User: The target is a Crp/Fnr family transcriptional regulator from Pseudomonadota.

Target sequence: MRTMAENERSGSTAEDDEGGAVVRGSRIDAAWKGLPECRACGIRDLALFADLEEADFKLIHLPIEELSYGAGAVLYNAGDPARAVMSLRGGLVKLVQYLGDGSQRIVRLVRPGDSIGLEATLQDSYEHTAVFLQPGMVCRIPVEVVRRLNDETPRLHHQLITRWHRSLKQADDWLTGLSTGNARARVARLLLHLPREATADGTPICVLFSREDLGAMLGVTTETASRIIAEMKRSGVINERKFNQFACDDDALRSLSGE

Starting minibinder: HLSPDEQVERIYHRYKRAGVSSGGFALRLGFEMYYGEVSPEQSYKRLREFASEVSEEERKEVVKKLKELMKFLSPEAAKIFEKVIEAIQ

The two are predicted to dock like this:
């Protein structure tokens, strides 16, 4: 059963199914009670909770929700009340600053395993708009849970510091690696940055997004992005296995990236 | 491979070129000092220069965010961010 769309919320495209309204949500209750079967709960896989011990999970007093989103869906808008930290479990998310002329500046690309919205621990509103580039899901952790864990156990703050530091470095890498150099090098760096998914035959693939989004992300035209992808296909640097899904020669990509 | 002073310079110029928020620069240098990756002396120098280039309102907002972050830090890390705040004020 589908969760109804988020497309009528402020800052999102209302009624536009290209906006990727929330397709399905799930709820992970904060029901860790020290029982063996609760230890298999997916919240134990969250990097933020990696250092917690059994007793610490009992401090989780509010639900941690697992929410699914389609491509183009808005997780939150800049200025929205910042009441949760999220862990990306699947998909790709862009963090965007919209400029006065309506154009967008991509601040960071978020991959599975990364945290989003860490500023909720520091301030009352989100700094950037978060948009899914691919269908995916997050675990939504209420900021009150983060605060209680931080107050009641010494085992949260190392991961919180680590997640915060990692997000800052990723933003720096984005500013340097994906916004400088010639267009071909930037495409190569982006492809190296994308997660790899296993296939039935064991060959890892990356799932790309539209050439329009690729161009906007890298500061090139859609035509330029298309031409570079086509060239990389012809030269064997990437090999299309299914529509917009590529097996990549990572050594060739590293050479093109200027490494 | 860059010296700790050179690492501060790389980070500073990257942030200046990109126009990233003043809070991000202060947070980044605080973390890099905590991990021992940058020179504290050079970091304080560039933080003071950065602070002189922003409005008083923006500077106060950065300090407020740093103080909120310190609530989540170990005492050792918090001491480093106290010095970051001193350099900005």
């Amino acid at each position: 059963m589908r969760t109804m769309a988020e497309n009528e919320r402020s800052g999102s495209t209302a009624e536009d199914d290209e906006g990727g309204a929330v397709v399905r949500g799930s709820r992970i209750d904060a029901a860790w009670k020290g029982l063996p079967e609760c230890r298999a709960c997916g919240i134990r896989d969250l990097a933020l909770f990696a250092d917690l011990e059994e007793a610490d999970f009992k401090l989780i007093h509010l639900p941690i929700e697992e929410l699914s989103y389609g491509a183009g869906a808005v997780l939150y808008n800049a200025g929205d009340p910042a009441r949760a930290v999220m862990s990306l479990r699947g998909g790709l998310v862009k963090l965007v600053q919209y400029l006065g002329d309506g154009s967008q500046r991509i601040v960071r690309l978020v991959r599975p395993g990364d945290s989003i919205g860490l500023e909720a621990t520091l301030q009352d509103s989100y700094e950037h708009t978060a948009v899914f580039l691919q269908p995916g899901m997050v675990c939504r952790i209420p900021v009150e849970v983060v605060r209680r864990l931080n107050d009641e156990t010494p085992r949260l703050h190392h991961q919180l510091i680590t997640r915060w530091h990692r997000s800052l470095k990723q933003a720096d890498d984005w500013l340097t690696g994906l916004s400088t150099g010639n267009a071909r090098a930037r495409v190569a760096r982006l492809l190296l940055h994308l997660p790899r998914e296993a296939t039935a035959d064991g060959t890892p693939i990356c799932v790309l997004f539209s050439r329009e989004d690729l161009g906007a992300m890298l500061g090139v035209t859609t035509e330029t992005a298309s031409r570079i992808i086509a060239e990389m296909k012809r030269s064997g640097v990437i090999n299309e296995r299914k529509f917009n899904q590529f097996a990549c020669d990572d050594d060739a990509l590293r050479s093109l990236s200027g490494e | 491979h860059l010296s700790p002073d050179e690492q501060v310079e790389r980070i500073y110029h990257r942030y200046k070129r990109a126009g990233v928020s003043s809070g991000g620069f202060a947070l980044r240098l605080g973390f890099e000092m905590y991990y021992g990756e940058v020179s504290p002396e050079q970091s304080y120098k560039r933080l003071r220069e950065f602070a002189s280039e922003v409005s008083e309102e923006e500077r106060k907002e950065v300090v407020k965010k740093l103080k909120e972050l310190m609530k989540f830090l170990s005492p050792e890390a918090a001491k480093i961010f106290e010095k970051v705040i001193e350099a900005i004020q």

Model: Every structure and change in binding described here is predicted, not measured.

User: With the starting binder as the template, what does Y15->N/F31->Y do?

Model: Y15 rests against target D172, and F31 sits among target I161, W164, H165 and L168. The variant comes out behind in the prediction. It has no reliable placement; the hydroxyl added at 31 may suit that largely nonpolar patch poorly, though either replacement could be responsible.

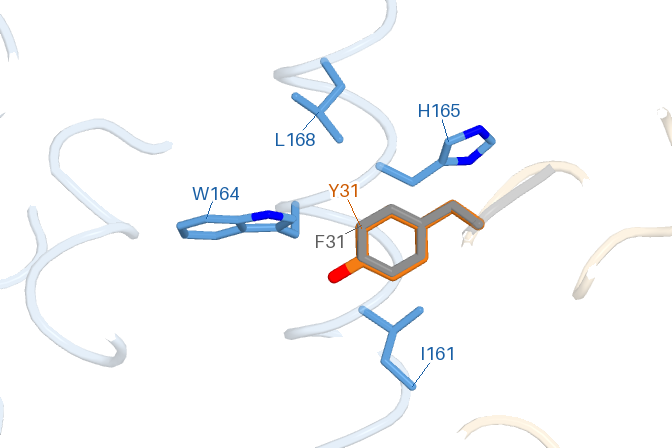
F31->Y overlaid on the template pose by target I161, W164, H165 and L168, with the old side chain gray, the new orange and the target blue. These views use one predicted model apiece and draw its polar contacts as dashes; the text counts only contacts that most of the models share.

User: What about A18->G/E68->M?

Model: A18 touches target L175, and E68 touches target L122. Predicted binding is reduced. The new contacts are uncertain, but glycine removes a packing methyl group and may loosen the binder's first helix.

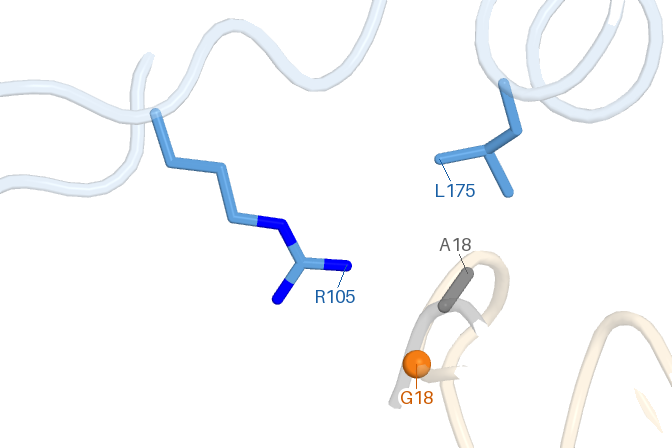
A18->G overlaid on the template pose, near target R105 and L175.

User: And R28->E/F72->R?

Model: R28 forms a salt bridge with target D172, while F72 nestles among target T121, R147, N150 and L160. The pair is predicted to be harmful. No dependable pose emerges, but repulsion is plausible at both sites: glutamate near target D172, and arginine near target R147.

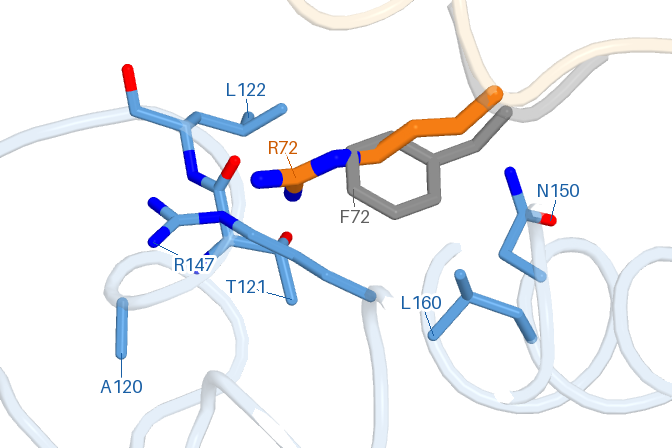
F72->R overlaid on the template pose, among target T121, R147, N150 and L160.

User: How does V20->G/E32->L fare?

Model: V20, in a binder loop, touches target L175, and E32 hydrogen-bonds to target H165. Predicted affinity falls. The arrangement is unresolved, so lost packing or a floppier loop is only a possible cause.

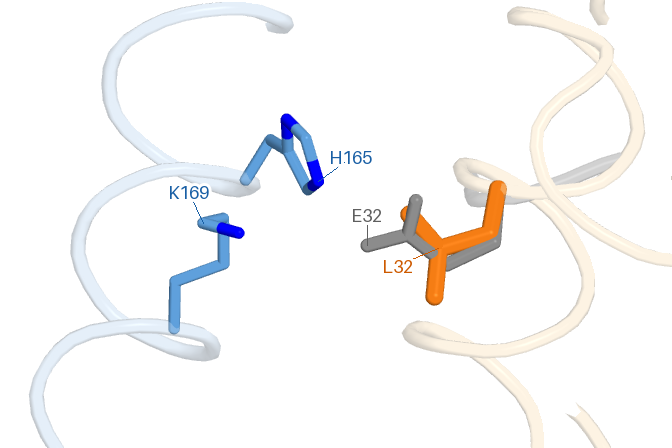
E32->L overlaid on the template pose, beside target H165 and K169.

User: What happens with Y15->M/F72->S?

Model: Y15 lies against target D172, and F72 fills the site around target T121 and L160. These replacements are predicted to be damaging. Their contacts cannot be assigned, but removing two aromatic rings probably costs packing surface.

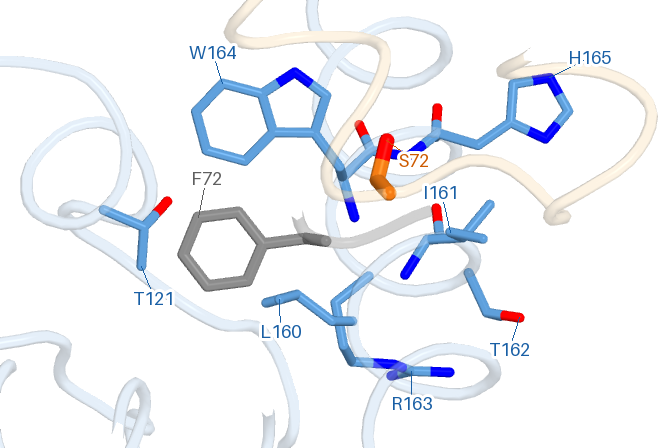
F72->S overlaid on the template pose, with target T121, L160, I161 and W164.

User: And with L27->K/E32->L?

Model: Both sit in the binder's second helix, L27 against target L168 and E32 against target H165. This variant falls behind the template in the prediction. There is no trustworthy pose, though a charged lysine is likely a poor partner for a leucine surface.

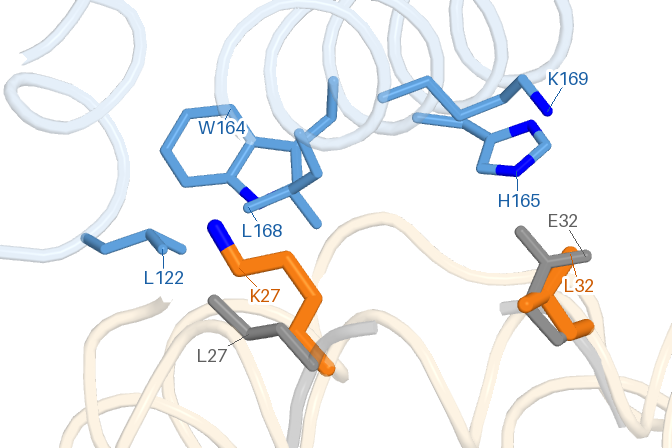
L27->K/E32->L overlaid on the template pose, near target L122, W164, H165, L168 and K169.

User: What does Y15->E/K65->H do?

Model: Y15 contacts target D172, while K65 hydrogen-bonds to target Q123 and pairs with target E127. Predicted binding is reduced. The binder's placement is unclear; glutamate may repel target D172, and a mostly neutral histidine would struggle to keep the salt bridge.

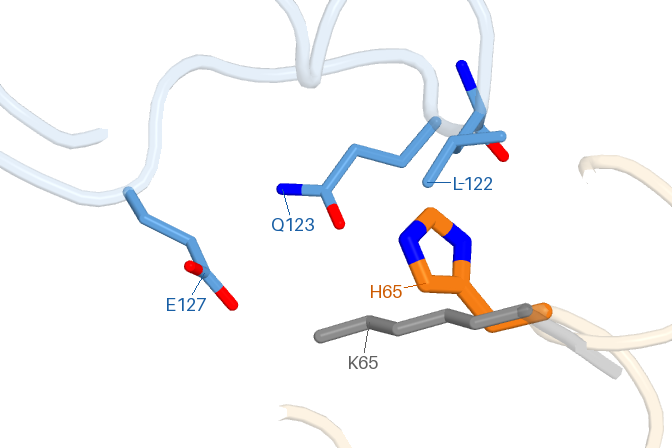
K65->H overlaid on the template pose, near target L122, Q123 and E127.

User: How about Y15->R/K65->G?

Model: Here again, Y15 meets target D172 and K65 reaches target Q123 and E127. Predicted affinity drops. No firm pose shows whether arginine pairs with the aspartate, and glycine gives up the lysine's polar contacts while possibly weakening the binder's fourth helix.

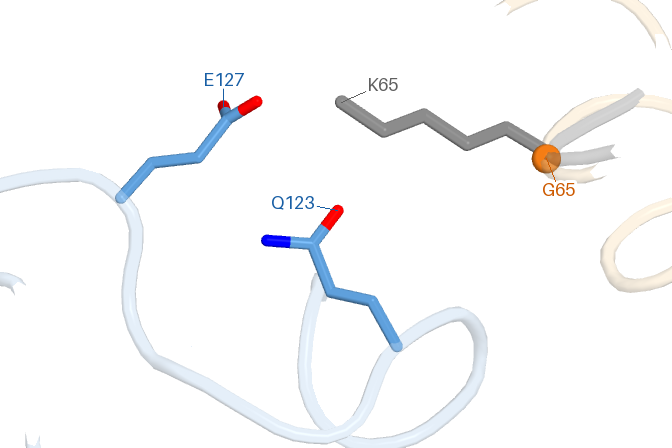
K65->G overlaid on the template pose, with target Q123 and E127.

User: What about E32->G/F72->I?

Model: E32 hydrogen-bonds to target H165, and F72 contacts target T121, R147, N150 and L160. Predicted binding is about unchanged, and the starting design remains the template.

G32 only grazes target H165, but binder E37 now hydrogen-bonds to it and pairs with target K169. I72 keeps contact with target L160 and makes backbone hydrogen bonds to target N150 and H157, while binder K71 loses its bond to N150. Isoleucine may preserve enough nonpolar bulk, with E37 standing in for E32.

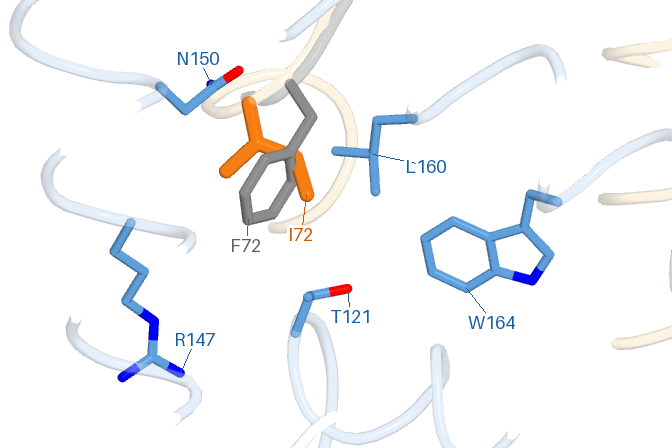
F72->I among target T121, R147, N150, L160 and W164.

User: And A18->N/V20->G?

Model: A18 and V20 both lean on target L175. The combination is predicted to be harmful. Its geometry is uncertain, but a polar amide and a glycine presumably offer that leucine less nonpolar cover.

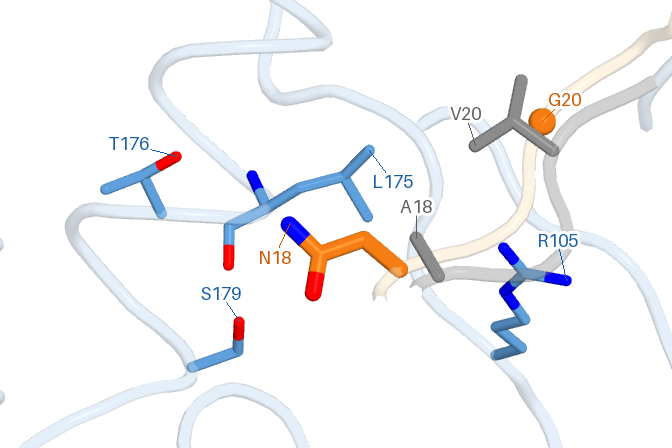
A18->N/V20->G overlaid on the template pose, near target R105, L175, T176 and S179.

User: How does F31->L/F72->R fare?

Model: F31 covers the target helix from I161 to L168, and F72 lies by target R147 and L160. The variant comes out behind in the prediction. Without a settled pose, the inference is that leucine covers less surface, that arginine brings an unwelcome charge, or both.

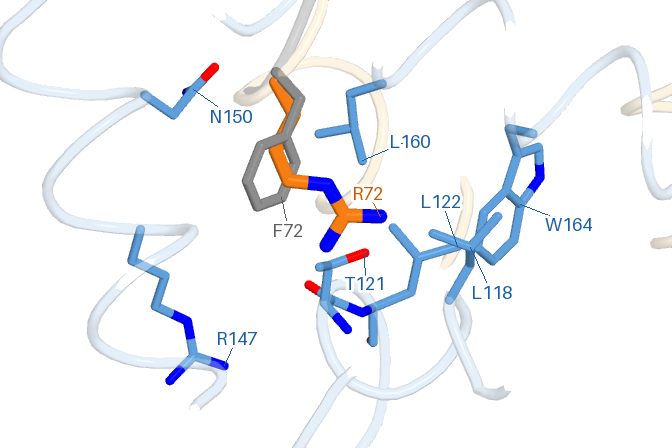
F72->R overlaid on the template pose, with target T121, L122, R147, N150 and L160.

User: What happens with G23->L/E68->R?

Model: G23, in the binder's second helix, has no consistent target contact, and E68 touches target L122. Predicted affinity rises sharply, and this variant becomes the template.

L23 and R68 both press against target L122. R68 also touches target Q123 and forms a salt bridge with target D124, despite lying near the target's positive R147. Binder F72 gains contact with target V146, and binder S74 with target H157. Added packing and the new charge pair probably help, although neither replacement can be credited alone.

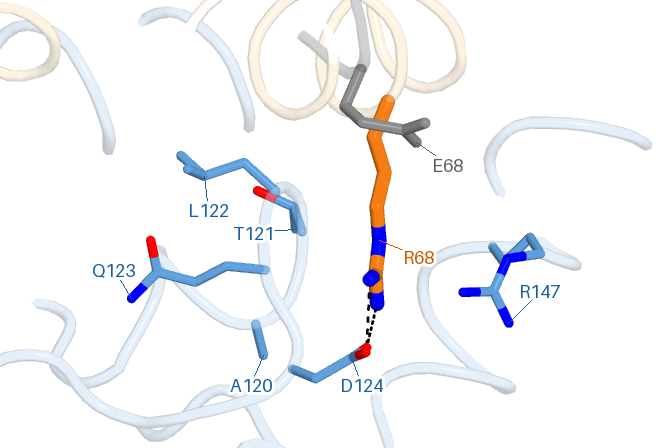
E68->R beside target L122, Q123, D124 and R147.

User: What does G24->V/Y34->I do?

Model: G24 makes no lasting contact with the target, while Y34 rests on target I161. Predicted binding is improved, so both replacements join the template. V24 only brushes target L168, and I34 scarcely reaches target I161, so the contacts do not explain the gain.

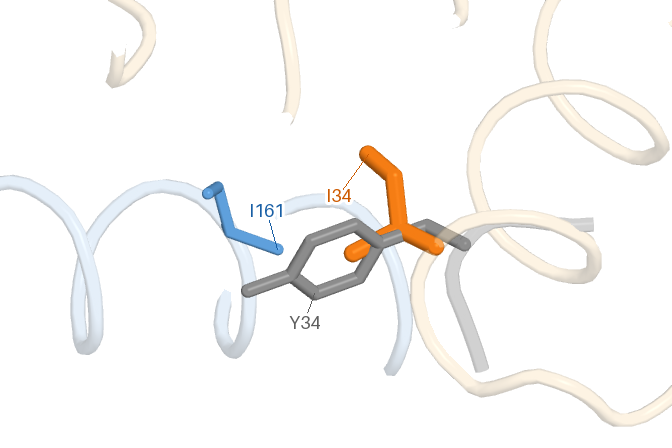
Y34->I next to target I161.

User: And R28->Y/K65->T?

Model: In this template, R28 pairs with target D172, and K65 lies against target Q123 and hydrogen-bonds to it. The variant is predicted to be severely damaging and is not kept. It cannot be placed reliably; likely causes are tyrosine's lack of positive charge and threonine's short reach.

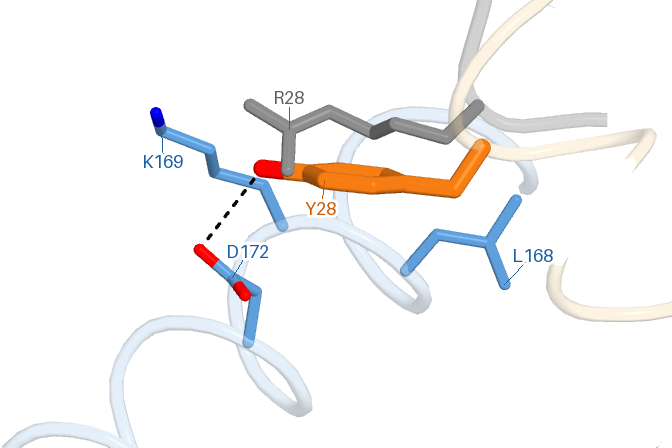
R28->Y with target L168, K169 and D172.

User: How about R10->N/Y15->K?

Model: R10 just skims target D172, while Y15 packs against it. Predicted affinity falls steeply, leaving the template as it is.

N10 has no regular partner, and K15 forms a salt bridge with target D172. However, binder R14 stops packing against that aspartate, and binder L69 loses target L122. The new charge pair apparently fails to make up for the lost packing.

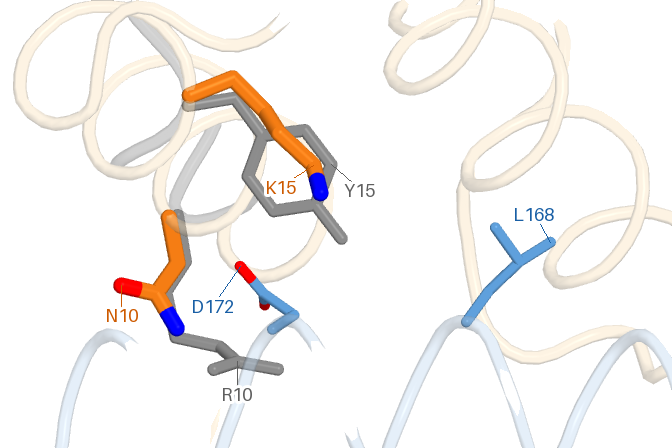
R10->N/Y15->K near target L168 and D172.

User: What about Y15->R/F72->S?

Model: Y15 touches target D172, and F72 is surrounded by target T121, V143, V146, R147 and L160. This variant comes out far behind in the prediction and is set aside.

R15 finds no stable target contact, and S72 trades the ring's packing for a hydrogen bond to target N150. Binder R14, A18 and E32 also lose packing, against target D172, L175 and H165 respectively. A small polar side chain probably underfills the site at 72, though Y15->R may share the blame.

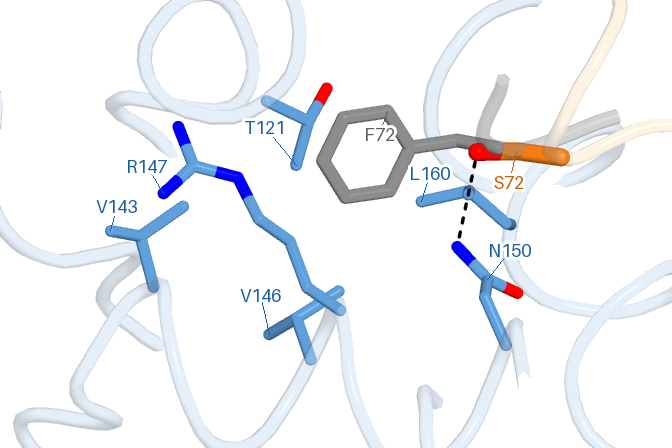
F72->S among target T121, V143, V146, R147, N150 and L160.

User: Which design ranks highest overall?

Model: The template carrying G23->L/G24->V/Y34->I/E68->R, which is far ahead of the start in predicted binding and has a confidently modelled interface.

Its sequence: HLSPDEQVERIYHRYKRAGVSSLVFALRLGFEMIYGEVSPEQSYKRLREFASEVSEEERKEVVKKLKRLMKFLSPEAAKIFEKVIEAIQ

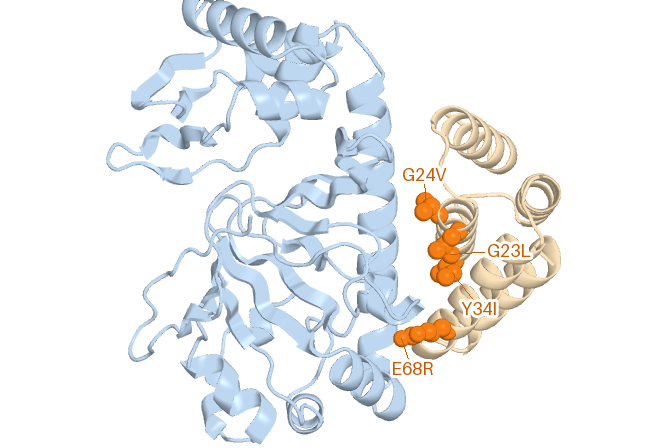
The whole final complex, with the target pale blue, the binder pale orange and side chains that differ from the start as orange spheres.

User: What does this target want from a binder?

Model: The predictions favor a nonpolar center, with binder L27, F31, Y35, L69 and L73 covering target L122, I161, W164, H165 and L168. Binder position 72 suits a bulky hydrophobic side chain near target L160: phenylalanine, or isoleucine, which is tolerated alongside E32->G.

Around that center, they favor long, positively charged binder residues: R14 and R28 at target D172, R68 at target D124, and K65 at target Q123. They also favor keeping binder Y15 against target D172 and binder A18 against target L175. Aliphatic side chains at binder positions 23, 24 and 34 accompany the predicted gains, although none is a steady contact in the final model.

The predictions disfavor serine or arginine at binder position 72, lysine at 27, replacing Y15 or F31, removing the positive charge at 28 or 65, and stripping nonpolar cover from target L175. Because every variant pairs two replacements, each preference for a single position remains an inference.